# Fitting a helical minibinder to a HigA antitoxin

The site on this HigA family addiction module antitoxin, from Xanthocytophaga, posed a problem of mixed chemistry. Greasy methionine, leucine and isoleucine side chains lay among amides, hydroxyls and lysines, spread over helices and loops. A binder had to cover the nonpolar patches without leaving polar groups buried and unpaired.

Target sequence: MQKMTIHPGLIIKSYLTQGQISSSFAAQKMGMHASQFCDILNGKRDLNSRVALLLEQEFGYSARELMHLQAEYDLEKERSLLTKQGLLP

Starting binder sequence: MRDLAEALREVRELARRDPEAAIHLHFRHLQEITEEEERGEEFSPEYQENVDFLLAMAAAYYRAYMAGDPEGLRAFQALYREGLRRAPRMERQ

Co-folded model of the target and the binder:
């Protein structure tokens, strides 16, 4: 089965919801602004390695897996754009 | 305002024909709901509870899928059937 391309923010939001953790509480634990964290959860801001490591430290979510999701999301988005521009098949 | 029961039925019907597309549709519905919440749309407590259930279903499936379970698609479809049986309040009146 091929790997799905999902912004990691939705996966993080799903994990927090399963654990009954609000996004504002999570942002507070991570020492970051709730609006910035919510932008990541909603796919408006890229997940970076700093945030991924804080998520792993505070909640145990694999930073490696989350960063792989971000990279796959970025590649598929860019591949689609380059294909439409005729720069890739 | 989104009819969550209809969204679940749509995904379930698609899963019978194309299980991989159904997983994508499920996550697409969740992304759209997240965008509605970000825009400041008010969710009733009952609607929010149902959205939380759909998010928890997605998390459970994704972890099963990442653990390399070859039955992941069947597990996803089974979770959807269970969700529809357990969340009759998702039906619009």
């Amino acid at each position: 089965m091929q790997k799905m391309t999902i912004h990691p923010g939705l996966i993080i939001k799903s994990y927090l919801t399963q654990g009954q953790i609000s996004s504002s509480f999570a942002a507070q634990k991570m020492g970051m602004h709730a609006s910035q964290f919510c932008d990541i959860l909603n796919g408006k801001r890229d997940l970076n390695s700093r945030v991924a490591l804080l998520l792993e430290q505070e909640f145990g979510y694999s930073a490696r897996e989350l960063m792989h999701l971000q990279a796959e999301y970025d590649l598929e988005k860019e591949r689609s754009l380059l294909t439409k521009q005729g720069l890739l098949p | 305002m989104r009819d969550l029961a209809e969204a679940l039925r749509e995904v379930r019907e698609l899963a019978r024909r194309d299980p991989e597309a159904a997983i994508h549709l499920h996550f697409r519905h969740l992304q759209e709901i997240t965008e509605e919440e970000e825009r400041g749309e008010e969710f009733s407590p009952e609607y929010q509870e149902n959205v939380d259930f759909l998010l928890a279903m997605a998390a459970a499936y994704y972890r099963a899928y990442m653990a390399g379970d070859p039955e992941g698609l069947r597990a996803f479809q089974a979770l959807y059937r269970e969700g529809l049986r357990r969340a009759p309040r998702m039906e619009r009146q």

All structures and outcomes here came from computational prediction, and none was measured in an assay. The binder faced the target with its second and third helices. Each mutant carried one substitution and was compared with the template, meaning the best design up to that point.

## L79→Y

L79→Y in the binder weakened predicted binding to the target. L79, on helix 4, had no lasting contact with the target, and the mutant could not be placed reliably. The bulkier ring may have disturbed the binder's own packing, but the contacts offered no explanation.

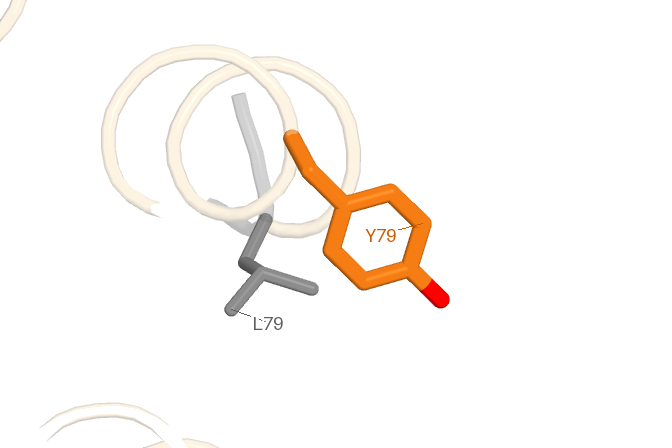
Binder L79→Y laid onto the template's pose, with the old side chain gray and the new one orange; target residues, blue in close-ups, are too distant to be drawn. Here and below, any dashes link polar atoms that lie close in one sampled model; the text follows the consensus of the predictions, so the two can differ.

## T34→V

The bottom line on T34→V was poorer predicted binding. T34, on helix 2, had rested against target N42, while the mutant's pose was uncertain. Valine has nearly the shape of threonine but lacks its hydroxyl, which suggested that this polar edge of the site preferred a polar neighbor.

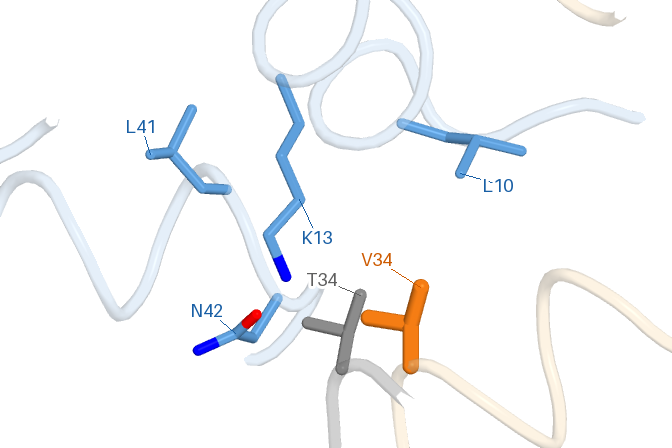
Binder T34→V with target L10, K13, L41 and N42.

## D52→R

With D52→R, modelled binding weakened. D52, on helix 3, had lain against target T17, and no dependable arrangement emerged for the mutant. A long, positive side chain may have been unwelcome on a target helix that also carried K13.

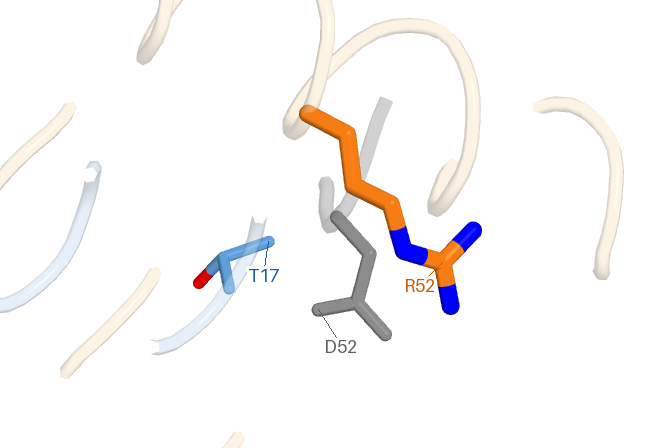
Binder D52→R with target T17.

## H24→Q

With H24→Q applied, binding was predicted to be reduced. H24, on helix 2, had leaned on M4 in the target's N-terminal loop. The mutant's placement was doubtful, but a flexible amide plausibly made a poorer surface for methionine than the flat imidazole ring.

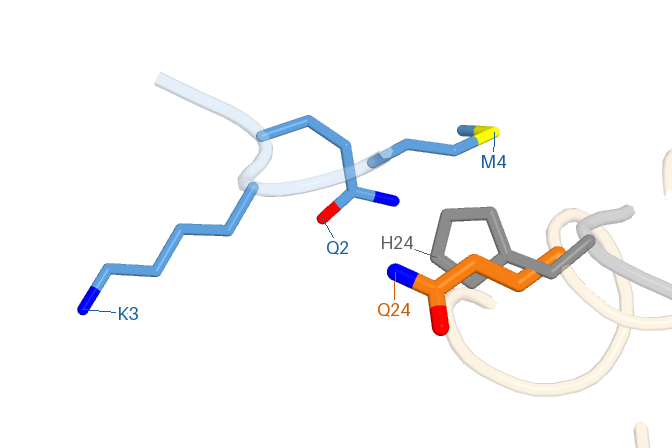
Binder H24→Q with target Q2, K3 and M4.

## Y65→Q

Y65→Q in the binder lowered the expected strength of binding. Y65, on helix 3, had touched target M1, and the model could not settle on a pose for the mutant. Methionine often associates with aromatic rings, so losing the ring may have loosened the hold on the target's N-terminus.

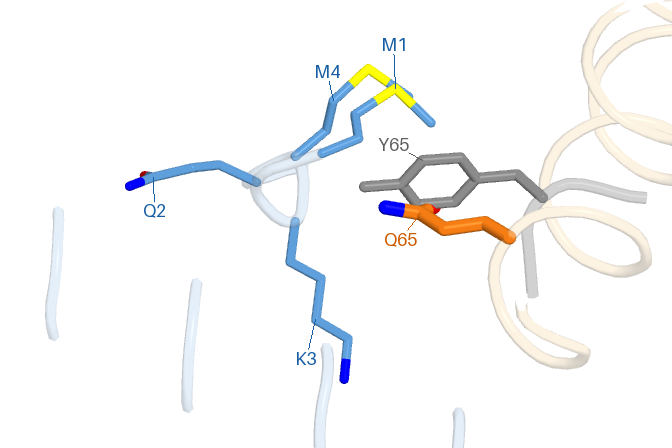
Binder Y65→Q laid onto the template's pose, with target M1, Q2, K3 and M4.

## Y62→N

For Y62→N, the computed result was poorer binding. Y62, on helix 3, had covered target I11 and L69, whereas the mutant gave no trustworthy complex. Asparagine was probably too short and too polar to shield these hydrophobic side chains.

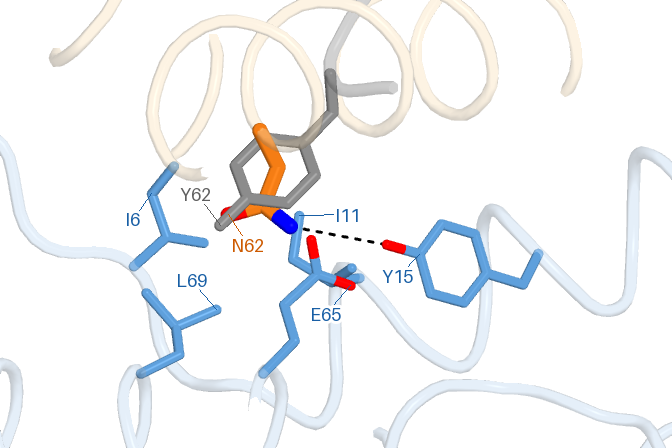
Binder Y62→N with target I6, I11, Y15, E65 and L69.

## Q77→E

With Q77→E, predicted binding improved, and the mutant became the template. Neither glutamine nor glutamate at this helix 4 position kept up any contact with the target. The added negative charge might have acted at long range or within the binder, but the contacts did not account for the gain.

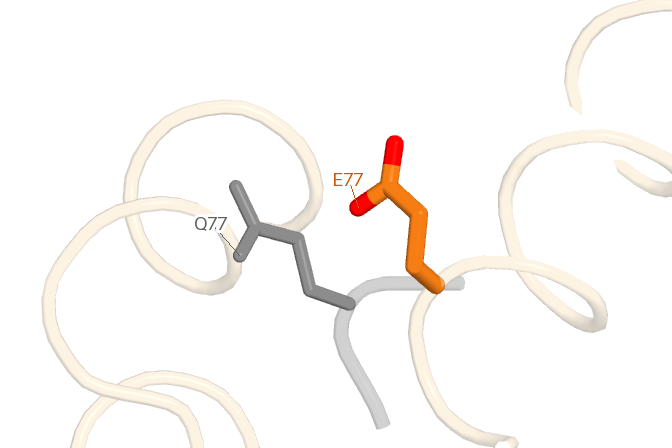
Binder Q77→E, with no target residue near enough to be drawn.

## E38→R

With E38→R applied, modelled binding was greatly reduced. E38, on helix 2, had sat against target N42 and K44, forming a hydrogen bond with the first and a salt bridge with the second. The mutant's pose was unreliable, and repulsion between arginine and K44 was a likely cause of the drop.

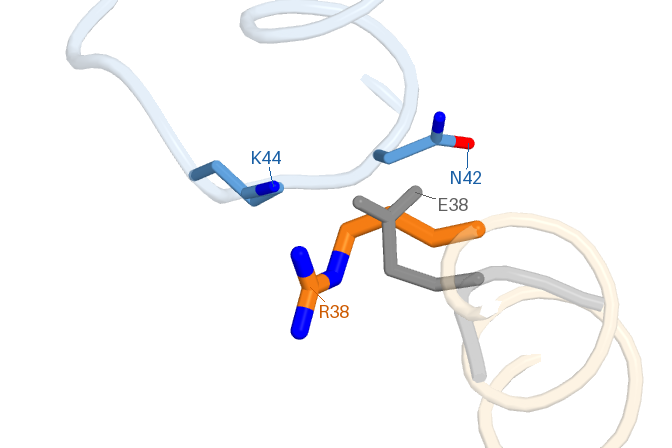
Binder E38→R laid onto the template's pose, with target N42 and K44.

## L55→W

L55→W in the binder greatly strengthened predicted binding, and it joined Q77→E in the template. L55, on helix 3, had met target K13, S14 and T17. Tryptophan kept all three and also reached L10, its broad indole apparently covering more of the target helix, including the nonpolar stem of K13.

Nearby contacts shifted too. Binder F27 gained target S14 and binder Q31 gained target L10, while binder L30 lost L10 and binder Y62 lost target L69.

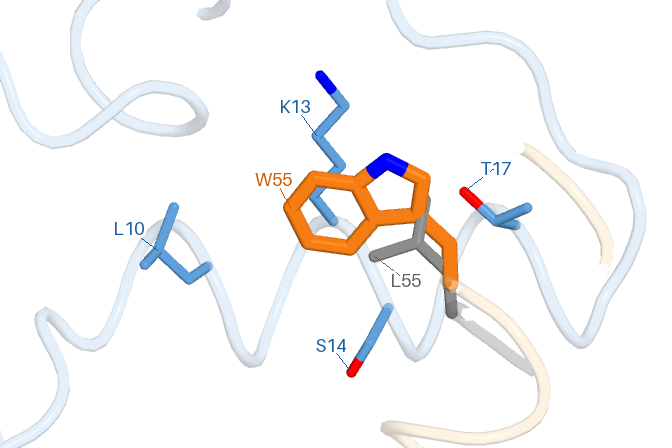
Binder L55→W with target L10, K13, S14 and T17.

## F27→I

The bottom line on F27→I was much poorer predicted binding. F27, on helix 2, had nestled among target I6, L10, I11 and S14, and the mutant could not be positioned with confidence. Since isoleucine is also hydrophobic, this patch seemed to need the size and flat shape of the ring.

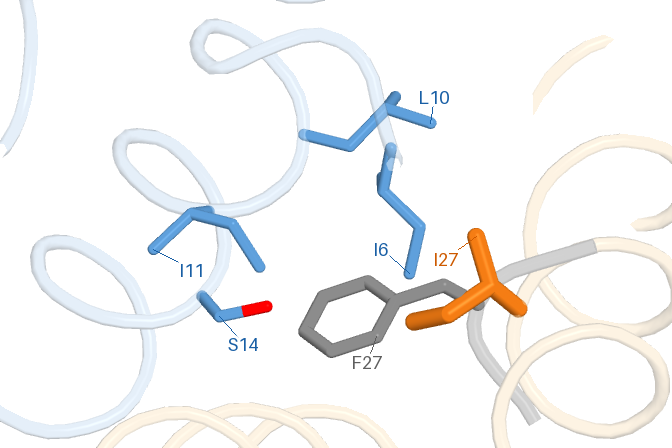
Binder F27→I with target I6, L10, I11 and S14.

## E38→K

With E38→K, computed binding weakened. In place of glutamate's hydrogen bond to target N42 and salt bridge to K44, lysine only grazed the two residues. As with arginine, the result fitted a positive charge being poorly tolerated beside K44.

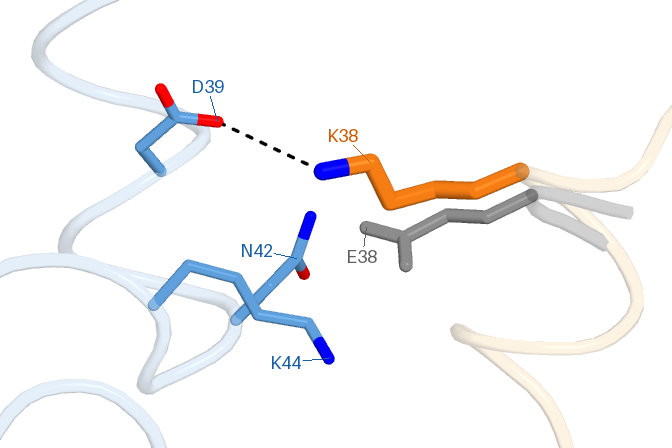
Binder E38→K with target D39, N42 and K44.

## R63→Y

With R63→Y applied, binding was expected to be sharply reduced. R63, on helix 3, had lain along target Y15 and hydrogen-bonded to Q18, but tyrosine maintained no contact with the target. The rigid ring presumably could not follow the path by which arginine offered its stem to one residue and its polar tip to the other.

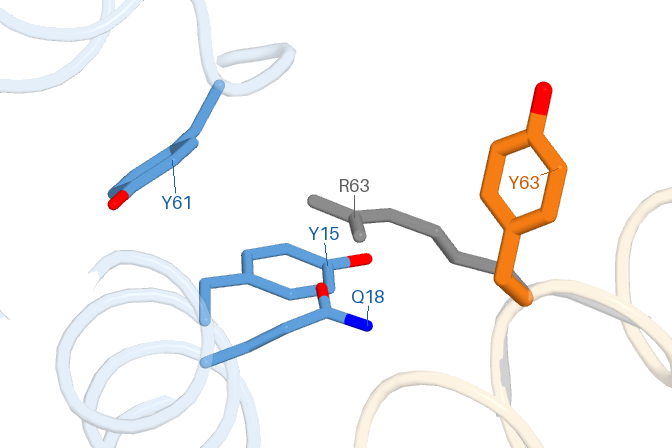
Binder R63→Y with target Y15, Q18 and Y61.

## Y61→L

Y61→L in the binder strengthened modelled binding and was carried into the template. Neither side chain at this helix 3 position engaged the target consistently. Elsewhere, binder H24 gained hydrogen bonds to target T5, including its backbone. Leucine may have adjusted how the binder's helices sat together, though any such effect was indirect.

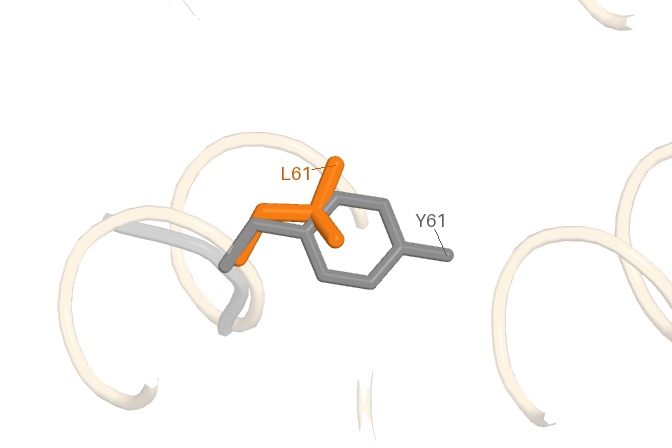
Binder Y61→L, with no target residue near enough to be drawn.

## E38→Q

The verdict on E38→Q was that predicted binding was essentially unaffected, so the template kept E38. Glutamine replaced the salt bridge to target K44 with a hydrogen bond and gave up the bond to N42. Binder H24 also lost its bonds to target T5. Taken with the arginine and lysine mutants, this suggested that the position needed a hydrogen-bond acceptor for K44 more than a negative charge.

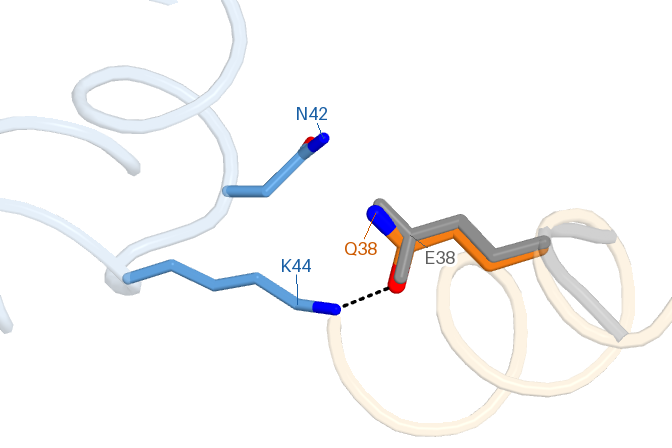
Binder E38→Q with target N42 and K44.

## H26→L

With H26→L, predicted binding weakened. This helix 2 position had no persistent target contact before or after, yet binder H24 lost its bonds to target T5 and binder Y65 parted from target M4. A small shift in the binder's packing was possible. The T5 bonds were an incomplete explanation at best, since E38→Q had shed them at no clear cost.

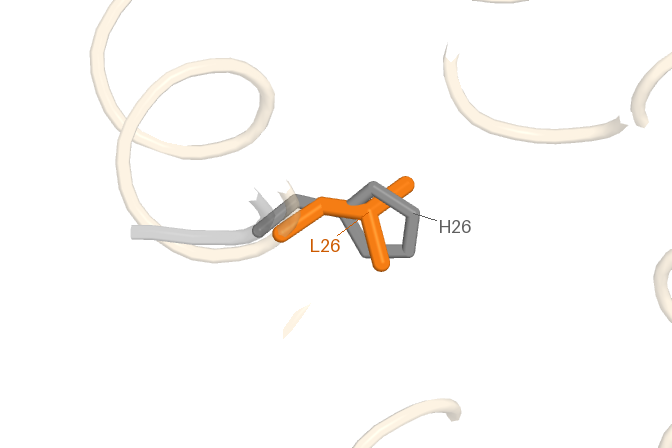
Binder H26→L, with no target residue near enough to be drawn.

## Q31→F

With Q31→F applied, computed binding was reduced. Q31, on helix 2, had both touched target L10 and hydrogen-bonded to the backbone of N42. Phenylalanine kept only the L10 contact, and hydrogen bonds from binder H24 to target T5 and from binder T34 to target K13 also disappeared. The ring probably left the N42 backbone without a partner and nudged its neighbors.

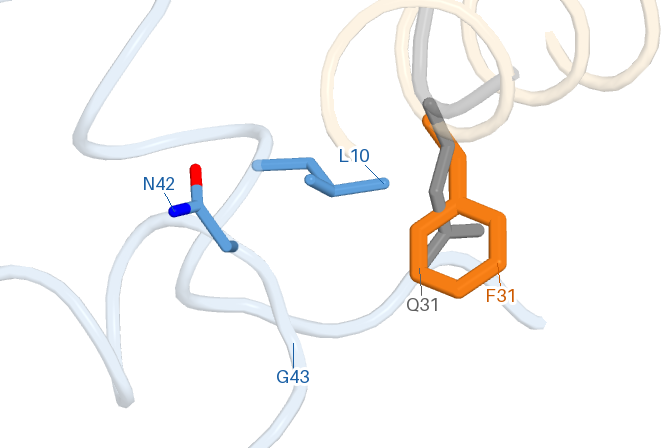
Binder Q31→F with target L10, N42 and G43.

## The resulting design

The best design overall combined L55→W, Y61→L and Q77→E. Its predicted binding was far better than that of the starting design, and its interface was modelled with confidence.

Final binder sequence: MRDLAEALREVRELARRDPEAAIHLHFRHLQEITEEEERGEEFSPEYQENVDFLWAMAAALYRAYMAGDPEGLRAFEALYREGLRRAPRMERQ

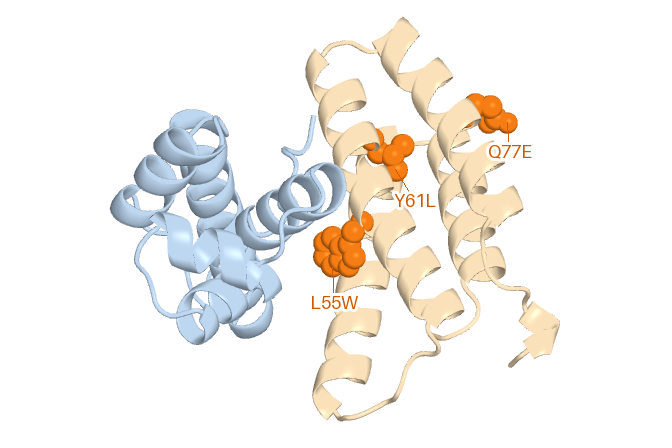
The final complex, with the target pale blue, the binder pale orange and the side chains that differ from the start as orange spheres.

## What this target wants

The predictions favored large aromatic side chains at the center of the interface. Binder F27 covered target I6, L10, I11 and S14, while binder W55 spanned target L10, K13, S14 and T17. Binder Y62 met target M4, I11 and Y15 and hydrogen-bonded to E65, and the rings of binder H24 and Y65 also flanked M4. Smaller or nonaromatic replacements at 24, 27, 62 and 65 all fared worse, although their uncertain poses left the reasons tentative.

Around that center, the models preferred polar side chains with specific partners: binder Q31 for the target's N42 backbone, T34 for target K13, glutamate or glutamine at 38 for target K44, and R63 for target Y15 and Q18. They argued against positive charge at binder positions 38 and 52, against removing the hydroxyl at 34, and against the aromatic rings tried at 31 and 63.

Binder positions outside the contact surface mattered as well. The predictions favored L61 and E77 and keeping H26 and L79, for reasons the contacts did not establish.